# Fitting a nanobody to lumazine synthase

How can a binder cover greasy side chains while satisfying the charged groups right beside them? That is the problem posed by this site on 6,7-dimethyl-8-ribityllumazine synthase from a Rickettsiales bacterium. Its helices and loops set leucine, isoleucine and aromatic rings among glutamates, which are costly to bury without hydrogen-bond partners.

Target: MIKVKNLKILIIESNYYESITKKLFSGAKNVVKKMKSEYTKITVPGALEIPVVLERYKEKYDGFIILGCVIRGETTHFELVQKITAFEIYKIVHKNKLALGFGLLTVENISQAKERADTKKKNVGGNAAHVCFKMIKQLK

Starting nanobody: QVQLQESGGGLVQAGGSLRLSCAASGSPVTSYYPTWYRQAPGKQREWVATMNPSGIPYYASSVEGRFTLSRDNAKNTVYLQMNSLKPEDTAVYYCNLIRFNKHYWGQGTQVTVSS

Predicted complex (target, then binder):
Amino acid sequence: MIKVKNLKILIIESNYYESITKKLFSGAKNVVKKMKSEYTKITVPGALEIPVVLERYKEKYDGFIILGCVIRGETTHFELVQKITAFEIYKIVHKNKLALGFGLLTVENISQAKERADTKKKNVGGNAAHVCFKMIKQLK
Amino acid sequence: QVQLQESGGGLVQAGGSLRLSCAASGSPVTSYYPTWYRQAPGKQREWVATMNPSGIPYYASSVEGRFTLSRDNAKNTVYLQMNSLKPEDTAVYYCNLIRFNKHYWGQGTQVTVSS
């Protein structure tokens, strides 16, 4: 595999569930560091704020990682995040051919969120970062 | 600071139509995802429709093809045109603007569809 040096990665995280997003970020950061790359992190209050940040910075980075968590029954906007926010993100990604790793959890309960975020279990944050780097290579 | 006032609800026979309005003050609706929810007595609140900041609408499957979401930026108002109404559409309809993981809600407007 060609080691791509000095890539600039934007991590956009919604930190409403801080304990979960901290684990997701840890997983993503470990992969970015392993790939000898740089990151900038932008934190937004909720997942609905992610698309505008992605649109604003789409031309300034080599790859993008989205992190966050929404739990059913704990928020009135679960369907917005699960269906609409993801669709809005992928419209930007497809239109602009962005390399994206998608790590926004939409889960039924906190136990699922913890397992998926845990770097020693599902490590969704790390897997999102891995996908981001794979797509950087494949879209060149 | 953002305040919402719904109007346009009422009693209508099945198959009829109503147009709900949500007039906003304090901030432009174009900065939000304007959303309609509904809640029938004893039931969970149900998402109905949402518009993104660019004006693209999304609908719950139960209303798609019958309801149309639109906005008038000059009046800072969001509309829900409800056609082919059914008794199961009977509910209090709430307008909601979402920004920074905060919700701004109207007081609701009653829609009653008789058979």

All structures and outcomes here are computed, and none has been tested in the laboratory. Residues are numbered sequentially along each chain, not by an antibody scheme. Each round applies swaps to the incumbent, the best design so far. Swapped residues always belong to the binder.

## Round 1

Problem: Binder Tyr33, in CDR1, rests on target Leu48. Phe100, in CDR3, lies against target Pro45 and Glu49, hydrogen-bonding to the latter through its backbone. Is Tyr33Ser/Phe100Tyr predicted to be better, worse or a tie?

Solution: Worse. No reliable binding pose emerges. Serine may leave Leu48 uncovered, but either swap could be responsible.

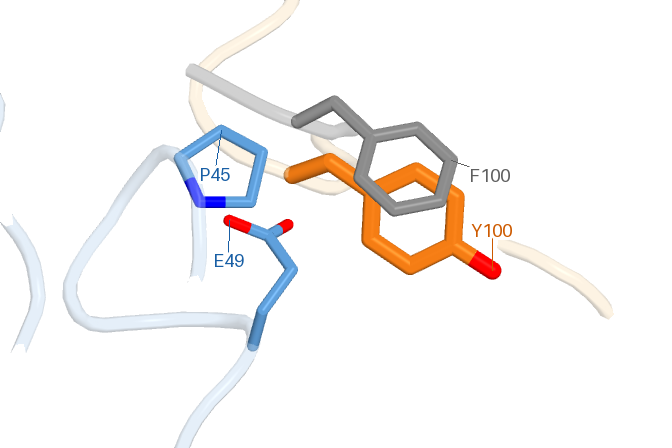
Phe100Tyr, overlaid on the incumbent's pose near target Pro45 and Glu49, with the old side chain gray, the new one orange and target residues blue. The close-ups each come from a single predicted structure, whose polar contacts are dashed; only those that persist from model to model count as bonds in the text.

## Round 2

Problem: Asn52, in CDR2, hydrogen-bonds to target Glu88. In CDR3, Arg99 grazes target Glu49, and Asn101 meets target Tyr16 and Pro45. Could Asn52His/Arg99Tyr/Asn101Phe tighten the hold?

Solution: No, a looser hold is predicted, with no trustworthy placement. The added rings may crowd the interface, and a positive charge near Glu49 is gone.

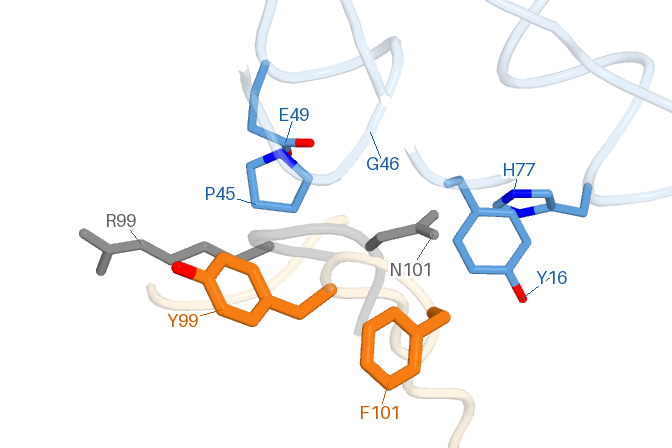
Asn101Phe and Arg99Tyr with target Tyr16, Pro45 and Glu49.

## Round 3

Problem: Ile56, in CDR2, brushes target Lys91, while Asn52 bonds to target Glu88 and Asn101 touches target Tyr16 and Pro45. Is Asn52Tyr/Ile56Pro/Asn101Ser worth making?

Solution: Probably not; binding is predicted to fall, and the pose is uncertain. Tyrosine may be too bulky at 52, or proline may distort CDR2.

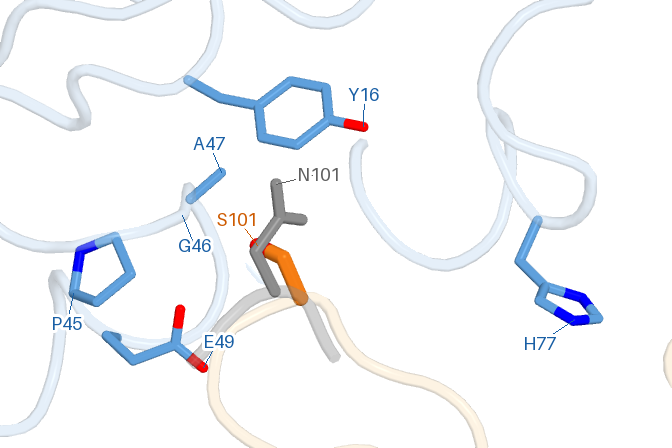
Asn101Ser near target Tyr16, Pro45 and Gly46.

## Round 4

Problem: Thr35, in CDR1, just reaches target Leu80, and Phe100 sits against target Pro45 and Glu49. Which label fits Thr35Leu/Phe100Tyr: better, worse or tie?

Solution: Worse, by prediction. The binder finds no dependable position, so contacts cannot show whether the larger leucine or the added hydroxyl is at fault.

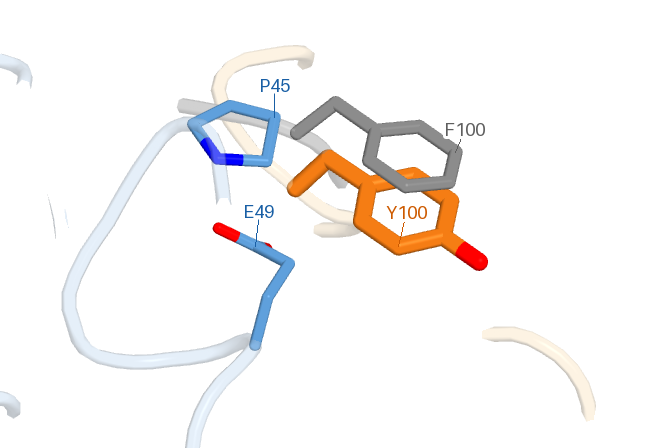
Phe100Tyr beside target Pro45 and Glu49.

## Round 5

Problem: Tyr33 covers target Leu48, Thr35 skims target Leu80, and Phe100 meets target Pro45 and Glu49. Could Tyr33Phe/Thr35Val/Phe100Tyr grip more firmly?

Solution: No, the modelled grip weakens, and the pose is unresolved despite such conservative swaps. Tyr100 is common to rounds 1, 4 and 5, which makes it a suspect, though it never appears alone.

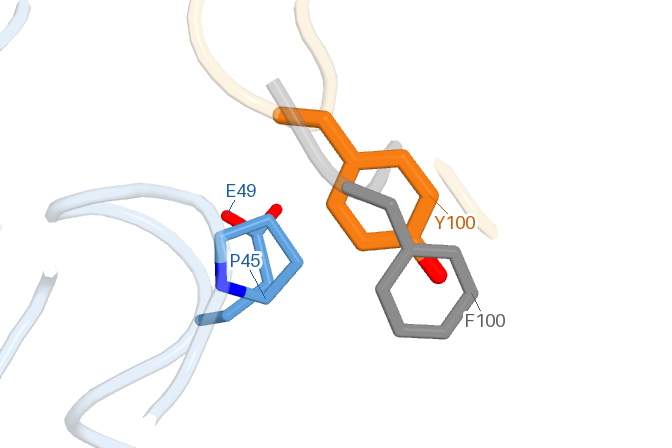
Phe100Tyr with target Pro45 and Glu49.

## Round 6

Problem: Thr50, in CDR2, nestles against target Leu80 and Ile84. Arg99 lightly contacts target Glu49, and Asn101 adjoins target Tyr16 and Pro45. Would Thr50Val/Arg99Tyr/Asn101Asp pay off?

Solution: Probably not; weaker binding is expected, with no credible pose. Removing arginine and adding aspartate makes CDR3 more negative, which Glu49 may repel.

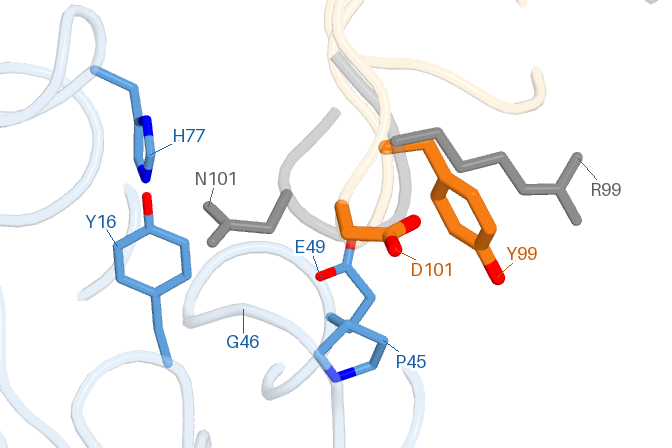
Asn101Asp and Arg99Tyr, overlaid on the incumbent's pose near target Tyr16, Pro45 and Glu49.

## Round 7

Problem: Phe100 touches target Pro45 and Glu49, and Asn101 touches target Tyr16 and Pro45. Does Phe100Asn/Asn101Met rate as better, worse or a tie?

Solution: Better, in the prediction, and it becomes the incumbent. Asn100 keeps phenylalanine's contacts, including the backbone bond to Glu49. Met101 retains Tyr16 and Pro45 and also reaches target Gly46. A flexible, nonpolar chain plausibly follows this loop's contours well, though the credit belongs to the pair.

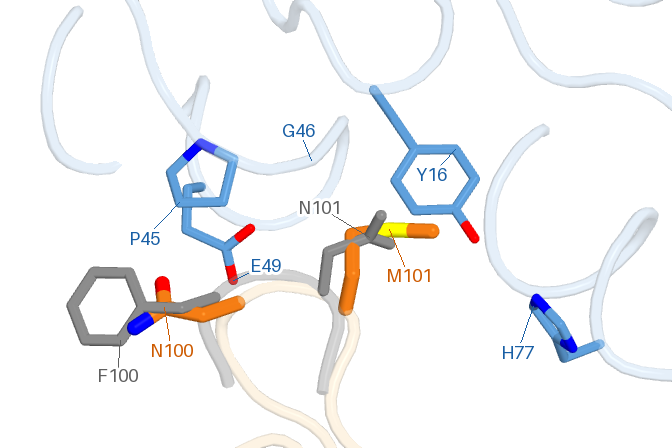
Asn101Met and Phe100Asn with target Tyr16, Pro45, Gly46 and Glu49.

## Round 8

Problem: Tyr33 now spans target Leu48 and Ile84, while Thr50 meets target Leu80 and Ile84. Could Tyr33Ile/Thr50Arg strengthen the hold?

Solution: No, a much looser hold is predicted, without a convincing pose. Arginine brings a long, charged chain to a greasy patch, and isoleucine may lack tyrosine's reach.

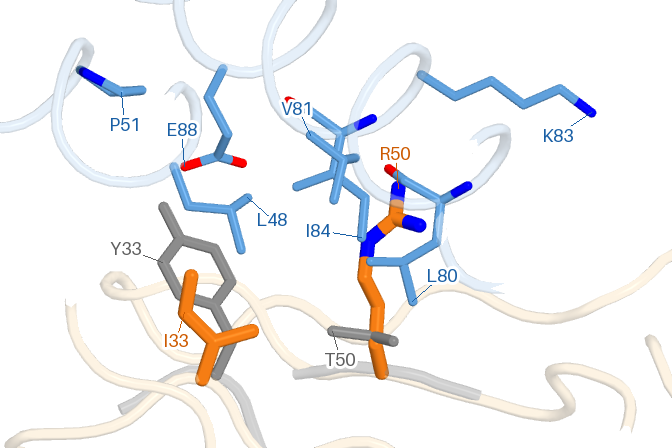
Thr50Arg and Tyr33Ile, overlaid on the incumbent's pose near target Leu48, Leu80 and Ile84.

## Round 9

Problem: Tyr33 and CDR3's Ile98 both lean on target Leu48, and Asn100 lies by target Pro45 and Glu49. Is Tyr33Pro/Ile98Phe/Asn100Lys worthwhile?

Solution: Probably not; predicted binding drops sharply, and no pose is secure. Lysine might pair with Glu49, but any benefit could be outweighed by reshaping both residues that cover Leu48.

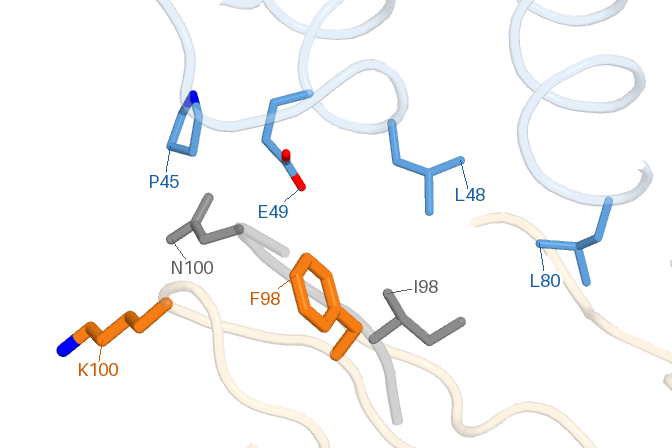
Ile98Phe and Asn100Lys, overlaid on the incumbent's pose near target Pro45, Leu48 and Glu49.

## Round 10

Problem: Thr50 contacts target Leu80 and Ile84, and Met101 lines target Tyr16, Pro45 and Gly46. Better, worse or tie for Thr50Gln/Met101Phe?

Solution: Far worse, as computed, with no settled placement. Glutamine's polar amide may suit its nonpolar neighbours poorly, and a rigid ring may not fit where methionine bends.

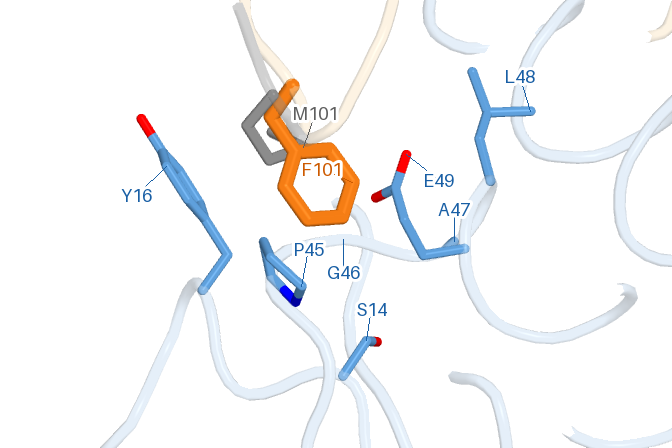
Met101Phe, overlaid on the incumbent's pose near target Tyr16, Pro45 and Gly46.

## Round 11

Problem: Tyr33 touches target Leu48 and Ile84. Tyr58, in CDR2, lies over target Ile84 and Phe87 and hydrogen-bonds to Glu88. Could Tyr33Trp/Tyr58Trp hold on more tightly?

Solution: No, the predicted hold loosens. Both tryptophans preserve the old contacts, and Trp33 adds Glu88. However, Thr50 loses target Leu80, and Asn100 no longer nestles against target Glu49. The larger rings may nudge the rest of the binder out of place.

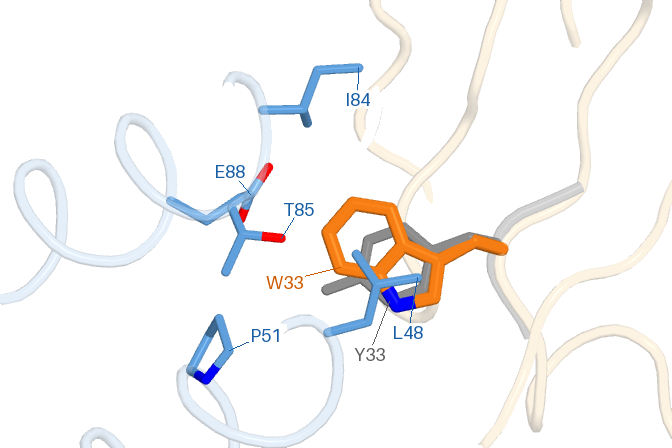
Tyr33Trp with target Leu48, Ile84 and Glu88.

## Round 12

Problem: Pro34, in CDR1, has no lasting contact with the target, and Ile56 only brushes target Lys91. Is Pro34Asn/Ile56Thr worth trying?

Solution: Probably, yes. A gain in binding is predicted, making this the incumbent. Asn34 stays off the target and Thr56 still only grazes Lys91, but binder Tyr33 now touches and hydrogen-bonds to target Glu88. Replacing the neighbouring proline may let Tyr33 settle differently, although neither swap is tested separately.

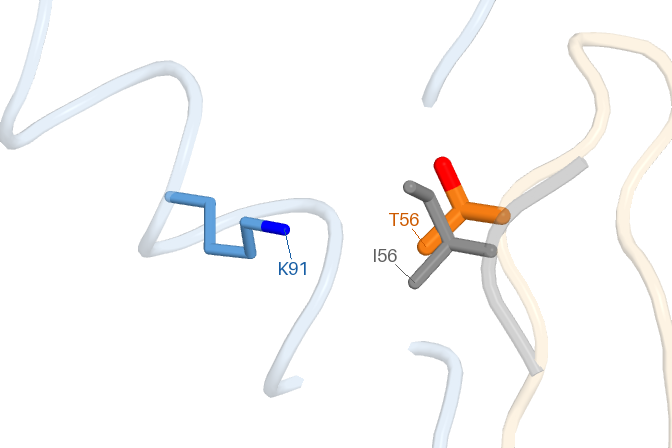
Ile56Thr beside target Lys91.

## Round 13

Problem: Tyr58 contacts target Ile84, Phe87 and Glu88, hydrogen-bonding to the last. Asn100 touches target Pro45 and bonds through its backbone to Glu49. Should Tyr58Ile/Asn100Ile be tagged better, worse or tie?

Solution: Far worse, the prediction says, and the pose is in doubt. Isoleucine at 58 has neither a ring for Phe87 nor a donor for Glu88, which may account for some of the loss.

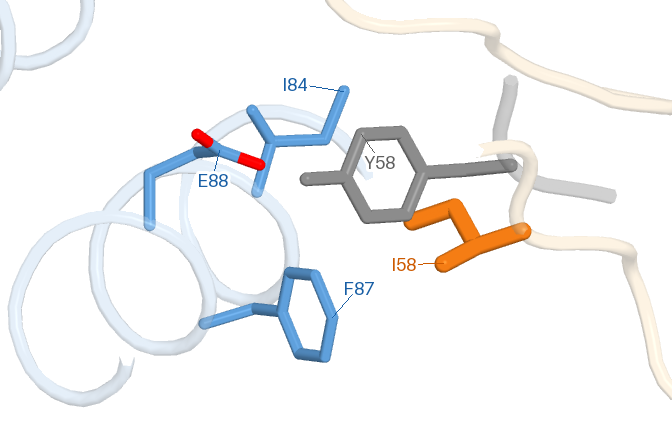
Tyr58Ile with target Ile84, Phe87 and Glu88.

## Round 14

Problem: Tyr33 touches and hydrogen-bonds to both target Leu48, at its backbone, and Glu88. Met101 meets target Tyr16, Pro45, Gly46 and His77. Could Tyr33Met/Met101Arg give a firmer hold?

Solution: No, a far weaker one is expected, with no reliable pose. Methionine cannot reproduce tyrosine's hydroxyl bonds, and arginine puts a charge against a largely nonpolar loop. Either could matter.

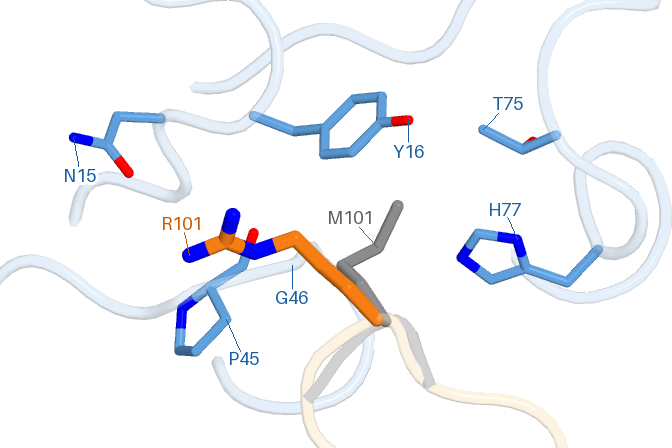
Met101Arg, overlaid on the incumbent's pose near target Tyr16, Pro45, Gly46 and His77.

## Round 15

Problem: Thr30, in CDR1, makes no persistent target contact. Asn52 hydrogen-bonds to target Glu88, and Ile98 presses against target Leu48 and His77. Is Thr30Ser/Asn52Gly/Ile98Val a worthwhile trade?

Solution: Probably, yes. Predicted binding improves, and this becomes the incumbent. Ser30 and Gly52 make no regular contact, and Val98 only skims target Leu48 and Leu80. Binder Ser54 now hydrogen-bonds to Glu88, and Thr56 to target Lys91. Tyr33 gives up Glu88 and its bond to Leu48 but regains target Ile84. Glycine may let CDR2 reseat, though the three swaps cannot be disentangled.

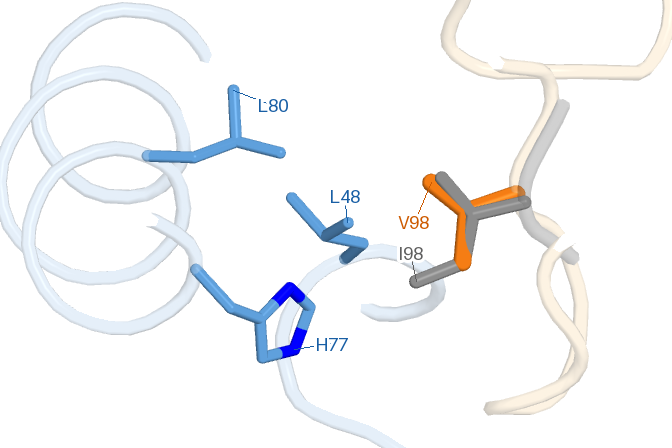
Ile98Val with target Leu48, His77 and Leu80.

## Round 16

Problem: Val98 grazes target Leu48 and Leu80, while Asn100 meets target Pro45 and bonds to Glu49. Is Val98Leu/Asn100Phe better, worse or a tie?

Solution: Worse, as modelled. Leu98 sits more fully on Leu48, and binder Tyr33 recovers its bond to that residue's backbone. Phe100 keeps the backbone bond and leans on Glu49 but leaves Pro45. The contacts do not clearly explain the decline.

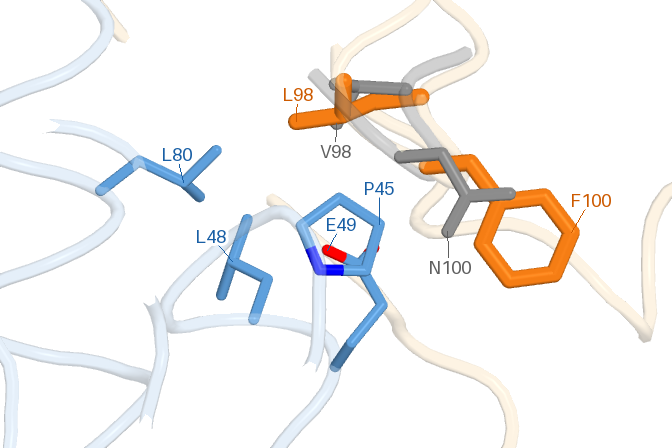
Asn100Phe and Val98Leu with target Pro45, Leu48 and Glu49.

## Round 17

Problem: Tyr58 covers target Ile84 and Phe87 and bonds to Glu88, while Asn100 contacts target Pro45 and Glu49. Could Tyr58Phe/Asn100Ser tighten the grip?

Solution: No, the predicted grip is much looser. Ser100 keeps asparagine's contacts, and Phe58 keeps Ile84 and Phe87 but loses Glu88. Binder Tyr33 gains a bond to target Leu48's backbone, and Thr56 reaches Phe87. The missing hydroxyl at 58 is the likeliest cause, although Ser100 may contribute.

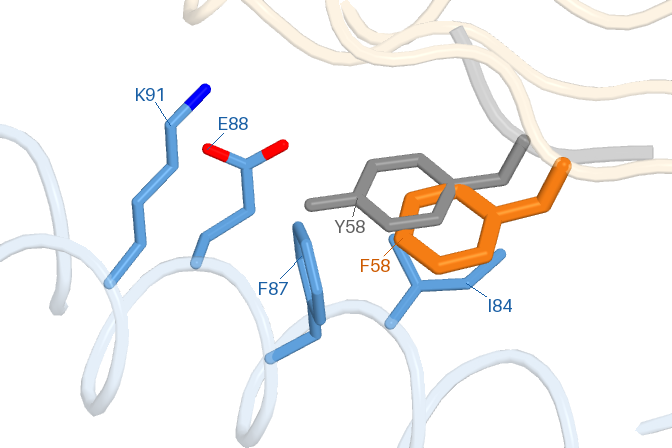
Tyr58Phe with target Ile84, Phe87 and Glu88.

## Round 18

Problem: Tyr58 again starts against target Ile84, Phe87 and Glu88, and Asn100 against target Pro45 and Glu49. Is Tyr58Val/Asn100Trp worth it?

Solution: Probably not; a large fall in binding is predicted. Val58 retains Ile84 and Phe87 but loses Glu88. Trp100 touches Pro45 and Glu49, its backbone bond intact. Binder Tyr33 bonds to target Leu48's backbone, framework Trp47 meets target Lys83, and Ser54's backbone bonds to Glu88. These additions apparently cannot offset losing tyrosine or accommodating tryptophan.

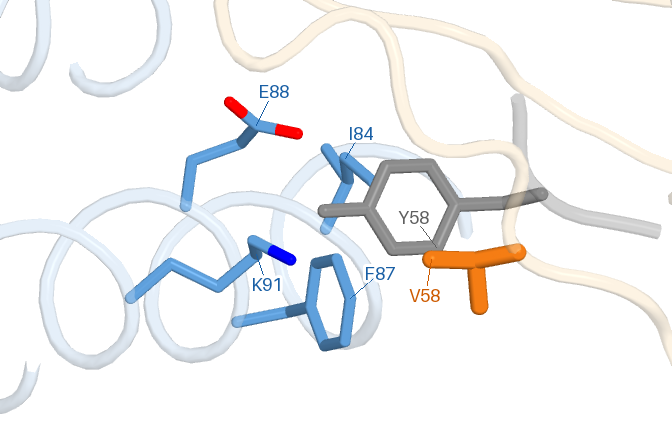
Tyr58Val with target Ile84, Phe87 and Glu88.

## The final design

The round 15 design is the overall best, carrying Thr30Ser/Pro34Asn/Asn52Gly/Ile56Thr/Ile98Val/Phe100Asn/Asn101Met. It is predicted to bind far better than the start, with moderate confidence in the modelled interface.

Final nanobody: QVQLQESGGGLVQAGGSLRLSCAASGSPVSSYYNTWYRQAPGKQREWVATMGPSGTPYYASSVEGRFTLSRDNAKNTVYLQMNSLKPEDTAVYYCNLVRNMKHYWGQGTQVTVSS

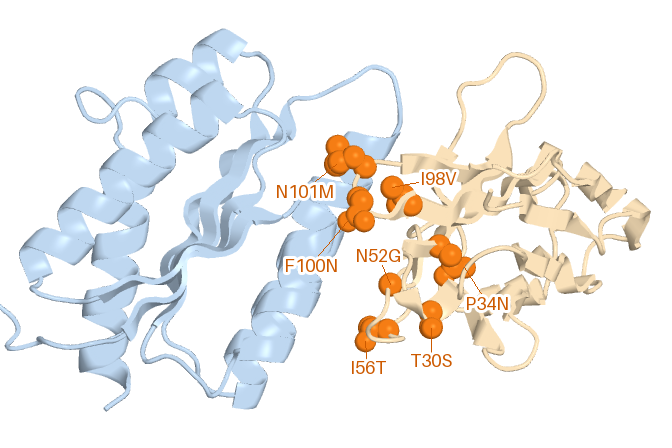
The final complex, with the target pale blue, the binder pale orange and side chains that differ from the start as orange spheres.

## What this target wants

The predictions favor nonpolar cover with well-placed hydrogen-bond partners, though every swap is judged alongside others. On the helices, binder Tyr33 covers target Leu48 and Ile84, and a small Thr50 meets Leu80. Tyr58 combines a ring for target Ile84 and Phe87 with a donor for Glu88; every variant lacking that donor fares far worse. Small hydroxyl side chains at binder 54 and 56 serve target Glu88 and Lys91, with glycine nearby at 52.

In CDR3, the predictions favor a compact residue at 98 and flexible, nonpolar Met101 against target Tyr16, Pro45 and Gly46. Asparagine is the preferred residue at 100, although the bond to target Glu49 comes from its backbone and survives several side chains. Binder Tyr37 and His103 complete the interface at target Thr76 and His77.

The predictions discourage replacing Tyr33 or Tyr58, long polar chains at 50, rings at 52, and charges or rigid rings at 101. Extra bulk and new contacts do not by themselves bring stronger predicted binding.